# Design review: a minibinder for a bacterial RiboL-PSP-HEPN domain

The binder covered a mostly helical surface of a bacterial RiboL-PSP-HEPN domain-containing protein, where leucine, isoleucine and phenylalanine side chains lay on either side of a short loop.

Target sequence: MSKSLEKFNVSIQDSKNLLDMFDKQSKSNPENAEVLKRAGLVMAFTAWETYVEDRLTESLSLQMKLIKGCSLGDFFQKKLDEELKRFNTPTSDKTKKLYKDFLGIEDVTEGWKWSNYEPAKSREQLNKWIALRGEIVHHAKGVSTNPQPHIVKKDDLSKCITFLEGLVKTFDAYVEKVL

The starting design was a three-helix minibinder of 64 residues: MSWLDALRELARDIRRGASRAEVDAALERFDREYEAIADDDGDPSLNPEDDARSIRDHVDEIFA

Modelled complex:
């Protein structure tokens, strides 16, 4: 188990705790409970984004050690930092490009298989959850074109957490295998 | 980036416990790829000769 996966398992607990708080408040304070579901989804994707960046950096550790303190090391670190600054909510295509550019893995999403998921379904499902997260953020900032906010169902949050846990576990194993 | 591929291969050889001779050969391939791109890229901050010395020192530390 990578350190990145261990950290993800800790971080995703924040989203699980928000789901539990929703369950406790849904009958007595339903309006506040809706906020908890939206926050839970945002926190789940924060954990996902952090994992993708952490696993990349962890996988580069020996390469970076070899070039540390020399001009190539400074050049490479600058390019990596620039790319990670632009790296926001990582869709399947952005994740594939990042891992190809820095680790030479042609398509990291080919490892996205578990249970009933094949790579094509995994990419599609991830990107649908990311679109939902985007609508929540844009509505909160007042830039959404949708006149009604998309309400995060409890089942959606629970399904998203379960999906991300499965995805990250198989992602981690695949990167370890192809390094 | 061909130099990055060569660096990845060097790191993989070290992780797999390749012999010093095999690691030295991978390092020489990396040096060639880096020199070629530093000339073409034109970035004045890159110094392949100094870097080659530093990277060899890092490899030596791993084998110490």
């Amino acid at each position: 188990m990578s350190k990145s996966l261990e950290k993800f398992n800790v971080s995703i607990q924040d989203s699980k705790n928000l789901l539990d708080m929703f369950d406790k408040q849904s009958k007595s304070n339903p309006e506040n409970a809706e906020v908890l579901k939206r926050a839970g989804l945002v926190m789940a994707f924060t954990a996902w984004e952090t994992y993708v960046e952490d696993r990349l950096t962890e996988s580069l550790s020996l390469q970076m050690k070899l070039i540390k303190g020399c001009s190539l090391g400074d050049f490479f670190q600058k390019k990596l930092d620039e790319e990670l600054k632009r790296f926001n909510t990582p869709t399947s295509d952005k994740t594939k490009k990042l891992y190809k550019d820095f680790l030479g893995i042609e398509d990291v999403t080919e490892g996205w298989k578990w249970s009933n998921y094949e790579p094509a379904k995994s990419r599609e499902q991830l990107n649908k959850w990311i679109a939902l997260r985007g609508e929540i953020v844009h509505h909160a900032k007042g830039v959404s074109t949708n006149p009604q906010p998309h309400i995060v169902k409890k089942d959606d949050l629970s399904k998203c957490i379960t999906f991300l846990e499965g995805l990250v576990k198989t992602f981690d194993a695949y990167v370890e295998k192809v390094l | 980036m061909s130099w990055l591929d060569a660096l990845r291969e060097l790191a993989r050889d070290i992780r797999r416990g390749a012999s010093r001779a095999e690691v030295d050969a991978a390092l020489e391939r990396f040096d060639r790829e880096y020199e070629a791109i530093a000339d073409d890229d034109g970035d004045p901050s890159l110094n392949p000769e100094d870097d080659a010395r530093s990277i060899r020192d890092h490899v030596d530390e791993i084998f110490a």

All structures and binding effects described here were predicted by computation, and none was measured. Each trial mutated the best design so far, called the incumbent, and was compared with it. Residues belong to the binder unless marked as the target's.

## Trial 1: L4→F and L7→N

With L4→F and L7→N in helix 1, the modelled interface deteriorated sharply, and both were discarded. L7 had rested against target Q63, L66 and I67, whereas asparagine made only a hydrogen bond to the backbone of target Q63. F4 kept target F76 and added target K79. Lost nonpolar packing at position 7 seemed the likelier cause, although neither mutation was tested alone.

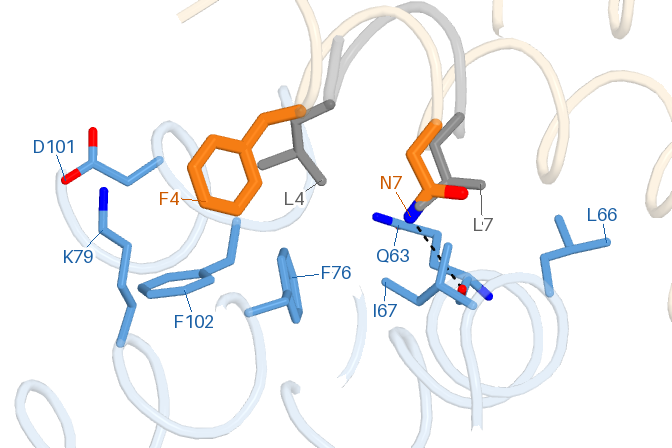
L7→N and L4→F near target Q63, L66, I67, F76 and K79, with old side chains in gray, new ones in orange and target residues in blue. Throughout, dashed lines are the polar contacts of just the one model drawn; the text goes by what most predictions agree on, which may be fewer bonds.

## Trial 2: L4→E and Y34→I

L4→E in helix 1 and Y34→I in helix 2 left performance in silico about level, so the incumbent stayed. Position 4 exchanged contact with target F76 for a salt bridge to target K79. I34 still touched target L72 but, lacking a hydroxyl, lost the hydrogen bond to target S71. Gains and losses may have cancelled.

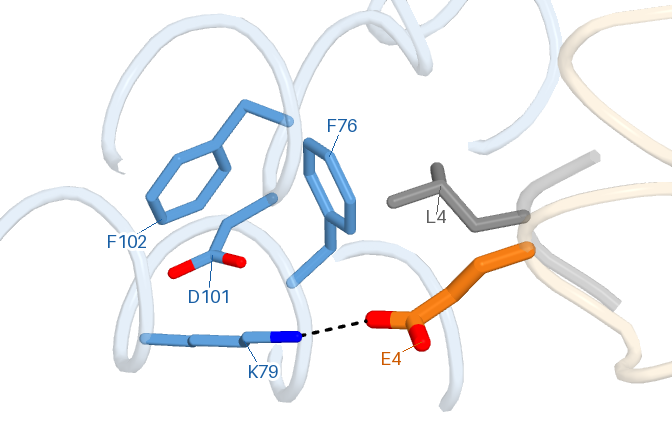
L4→E beside target F76 and K79.

## Trial 3: L4→M and S54→R

The design with L4→M in helix 1 and S54→R in helix 3 outperformed the incumbent in silico and replaced it. The flexible methionine retained target F76 and also reached target F102. Serine had only grazed target C70, while the longer arginine lay against target G69 and C70. Either extension could have supplied the gain.

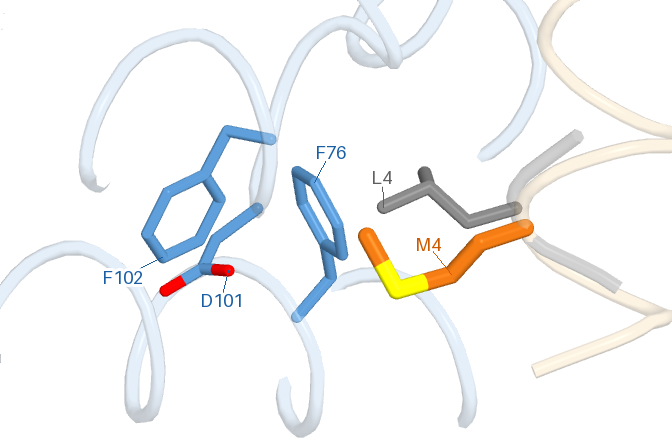
L4→M beside target F76, D101 and F102.

## Trial 4: M4→V and I37→L

After M4→V in helix 1 and I37→L in helix 2, the modelled interface improved, and both were carried forward. Position 4 shifted from target F76 and F102 to target F102 and L103. L37 brushed target L72 and F75, where isoleucine had made no lasting contact. R8 gained target I105 and a hydrogen bond to the backbone of target V178, and R12 met target L179, suggesting that helix 1 had settled more favorably.

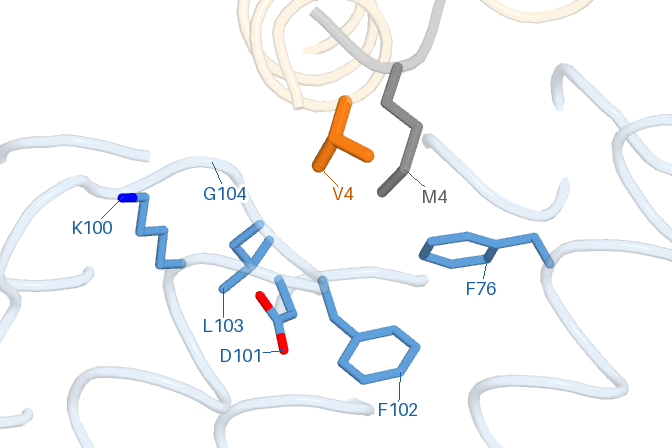
M4→V beside target F76, F102 and L103.

## Trial 5: W3→V, R8→L and R54→M

Combining W3→V and R8→L in helix 1 with R54→M in helix 3 gave a design that greatly underperformed in silico and was dropped. Tryptophan had covered target L72 and F76, but the small valine scarcely reached the former. L8 and M54 still touched the target, yet their nonpolar side chains could not replace the arginines' hydrogen bonds to the backbone of target L103, V178 and G69. Any of these losses may have mattered.

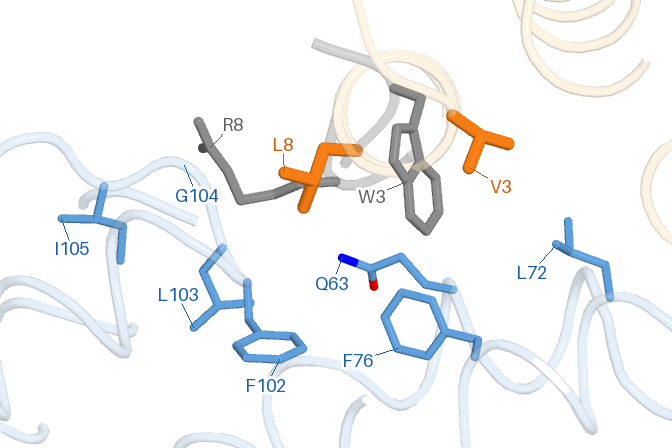
R8→L and W3→V among target L72, F76, L103 and I105.

## Trial 6: W3→F and R54→F

W3→F in helix 1 and R54→F in helix 3 made the modelled interface deteriorate severely, leaving the incumbent in place. F3 touched target L72 and F76, as tryptophan had. F54 lay against target G69 and C70 without arginine's hydrogen bond to the loop backbone. These modest differences did not explain so large a decline.

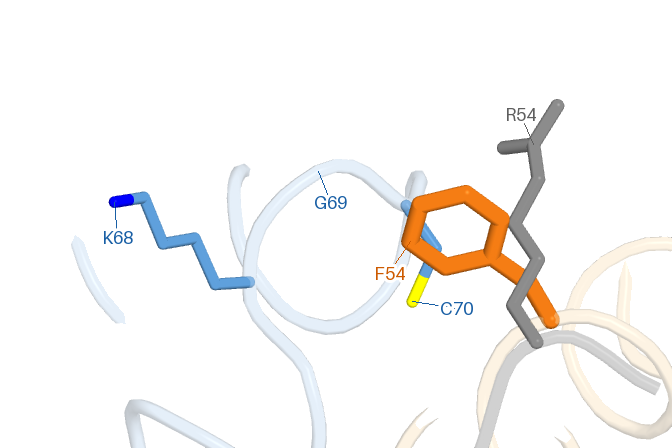
R54→F beside target K68, G69 and C70.

## Trial 7: R15→A and I55→V

The variant with R15→A in helix 1 and I55→V in helix 3 underperformed in silico and was set aside. Alanine gave up arginine's contact with target L179 and only skimmed target L62. Valine kept target I67 but lost target C70. Both mutations shortened a side chain, probably loosening the fit.

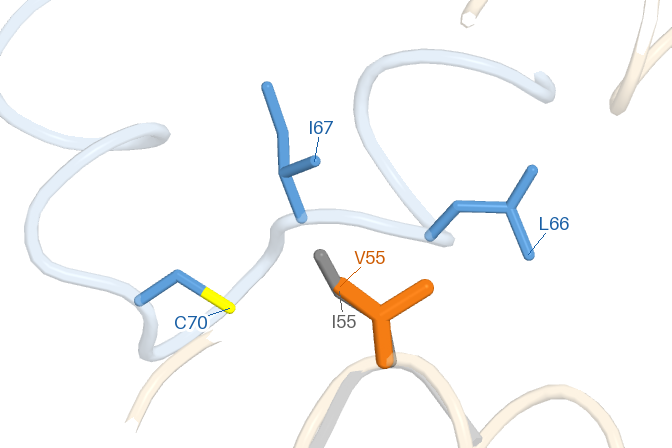
I55→V beside target L66, I67 and C70.

## Trial 8: M1→R, L10→I and L46→V

With M1→R at the N-terminus, L10→I in helix 1 and L46→V in the loop before helix 3, the modelled interface deteriorated greatly, and none was kept. Position 1 left target D101, and position 10 nearly lost target L66. L46 had leaned on target L72 and F75, whereas valine merely grazed target S71. Side chains that branch closer to the backbone may have lacked leucine's reach, despite being similarly hydrophobic.

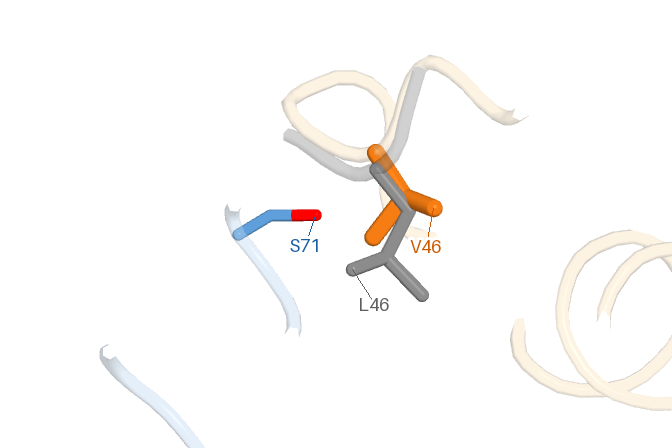
L46→V near target S71, with the old binder laid onto the new pose.

## Trial 9: H58→N and I62→L

H58→N and I62→L in helix 3 roughly matched the incumbent in silico and were not adopted. Histidine had hydrogen-bonded to the backbone of target K68; asparagine bonded to that of target K65, L66 and K68. The binder's new L62 sat more firmly against target L62 and L66. However, R54 lost its bond to target G69 and I55 lost target I67, perhaps offsetting those gains.

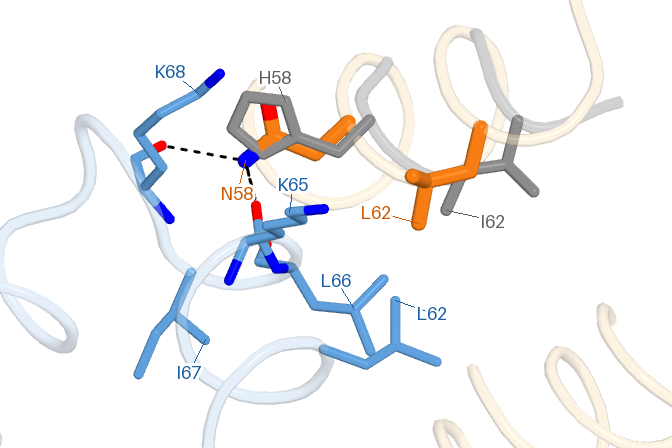
H58→N and I62→L beside target L62, K65, L66 and K68.

## Trial 10: A11→D, L37→V and D43→L

The design carrying A11→D in helix 1, L37→V in helix 2 and D43→L in the following loop underperformed by a wide margin in silico and was rejected. D11 kept alanine's neighbors, target L62 and Q63, which placed a charge against a leucine, plausibly at a high cost in lost hydration. V37 lost the light contact with target L72 and F75, while position 43 stayed on target F75.

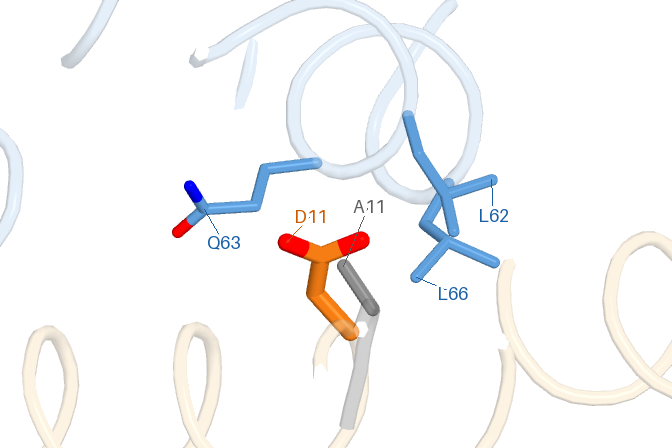
A11→D beside target L62, Q63 and L66.

## Trial 11: W3→Y, F30→L and H58→N

With W3→Y, F30→L and H58→N, one in each helix, the modelled interface improved, giving a new incumbent. Tyrosine retained target L72 and F76 and added target F75, while position 30 withdrew from target L72. N58 again extended histidine's backbone bonding from target K68 to target K65 and L66. Since H58→N had also appeared in the level result of trial 9, the gain could be assigned only to the combination.

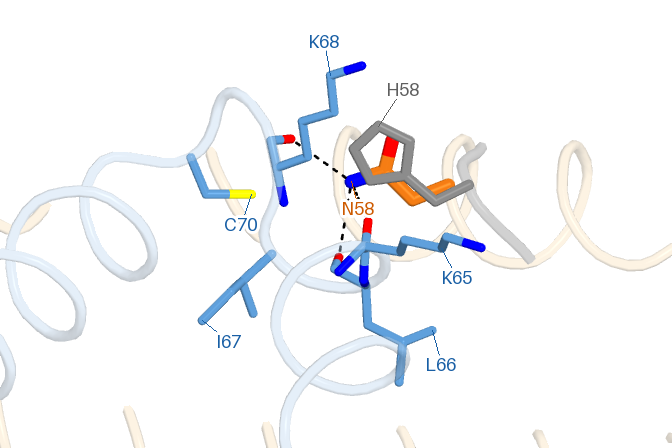
H58→N beside target K65, L66 and K68.

## Trial 12: R12→Y and N58→M

R12→Y in helix 1 and N58→M in helix 3 underperformed in silico, so the incumbent stood. Y12 still touched target L179 but lost arginine's hydrogen bonds to the backbone of target V178 and L179. M58 rested on target K65 and L66 without asparagine's bonds. Nonpolar contact was apparently a poor substitute at one or both sites.

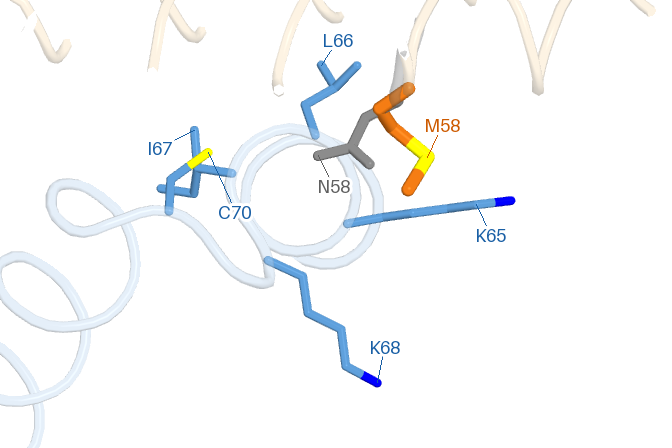
N58→M beside target K65, L66 and K68.

## Trial 13: Y3→L, V4→Y and N58→Q

Following Y3→L and V4→Y in helix 1 and N58→Q in helix 3, the modelled interface deteriorated steeply, and all three were discarded. L3 kept only target L72. The bulky Y4 took over target F75 and F76, abandoning valine's partners, target F102 and L103. Q58 lost the backbone hydrogen bonds despite sharing asparagine's amide, which suggested that side-chain length mattered there.

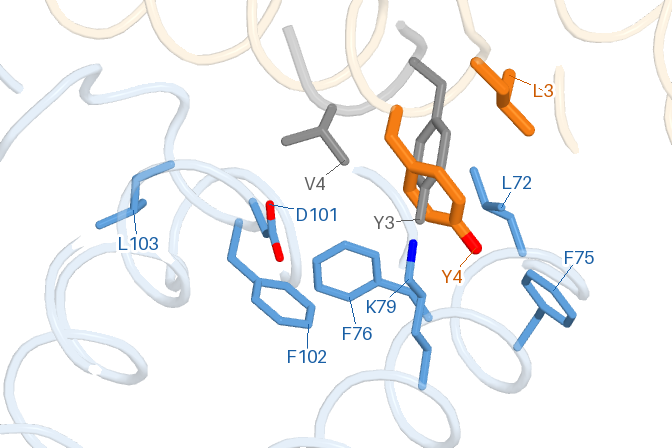
V4→Y and Y3→L among target L72, F75, F76, F102 and L103.

## Trial 14: R8→Q and R54→E

The pairing of R8→Q in helix 1 with R54→E in helix 3 underperformed in silico and was not retained. R8 had hydrogen-bonded to the backbone of target G104 and V178; the shorter glutamine instead bonded to target Q63 and touched target L103. E54 preserved the contact with target C70. The contacts thus pointed toward position 8, though the charge reversal could also have contributed.

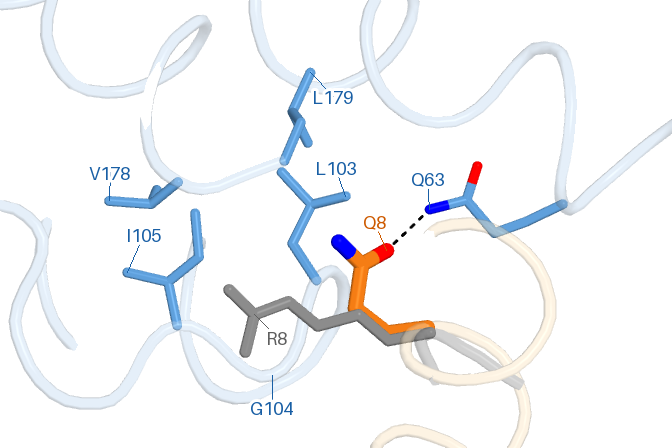
R8→Q among target Q63, L103, G104 and V178.

## Trial 15: L7→E and L46→N

With L7→E in helix 1 and L46→N in the loop before helix 3, the modelled interface deteriorated drastically, and the incumbent remained. E7 kept target I67 but lost target Q63 and L66. N46 left target F75 and hardly reached target S71, and Y3 also lost target F75 and F76. As in trial 1, polar side chains seemed ill suited to a surface that leucine had covered.

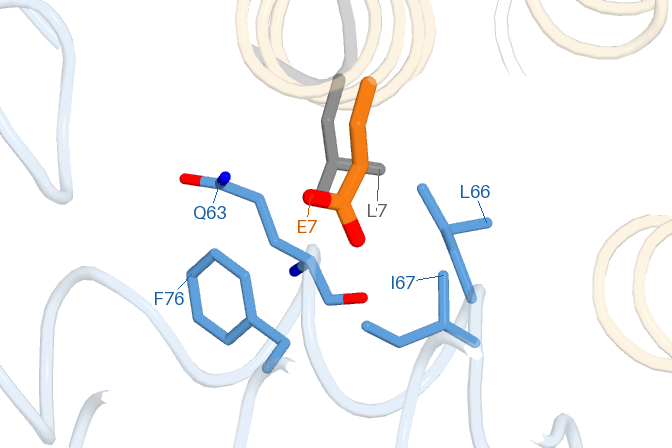
L7→E beside target Q63, L66, I67 and F76.

## The final design

The best design came from trial 11 and far outperformed the start in silico, with a confidently predicted interface. It carried W3→Y, L4→V, F30→L, I37→L, S54→R and H58→N.

Final sequence: MSYVDALRELARDIRRGASRAEVDAALERLDREYEALADDDGDPSLNPEDDARRIRDNVDEIFA

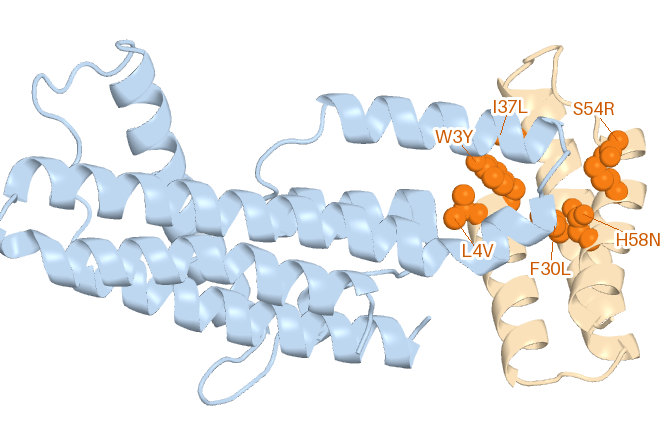
The final complex, with the target in pale blue, the binder in pale orange and side chains that differ from the start as orange spheres.

## What this target wants from a binder

Because mutations always came in groups, preferences at single positions remained inferences. The predictions favored a largely nonpolar face on helix 1, with L7, L10, a small A11 and I14 covering target L62, Q63, L66 and I67. They also favored tyrosine or tryptophan at position 3 against target L72 and F76, and leucine at position 46 against target F75. Position 4 was more tolerant, although the best design used a compact valine against target F102 and L103.

Around that core, the predictions favored hydrogen bonds to the target's backbone: from R8 and R12 to target G104, V178 and L179, and from N58 to target K65, L66 and K68. R15 reached target L179, while R54 and I55 covered target C70. D51 and the backbone of S45 and N47 held target S71, but these three were never varied.

The modelled results argued against polar or charged residues at positions 7 and 11, smaller side chains at positions 3 and 46, and replacing the interface arginines or N58 with residues that kept contact but gave up backbone hydrogen bonds.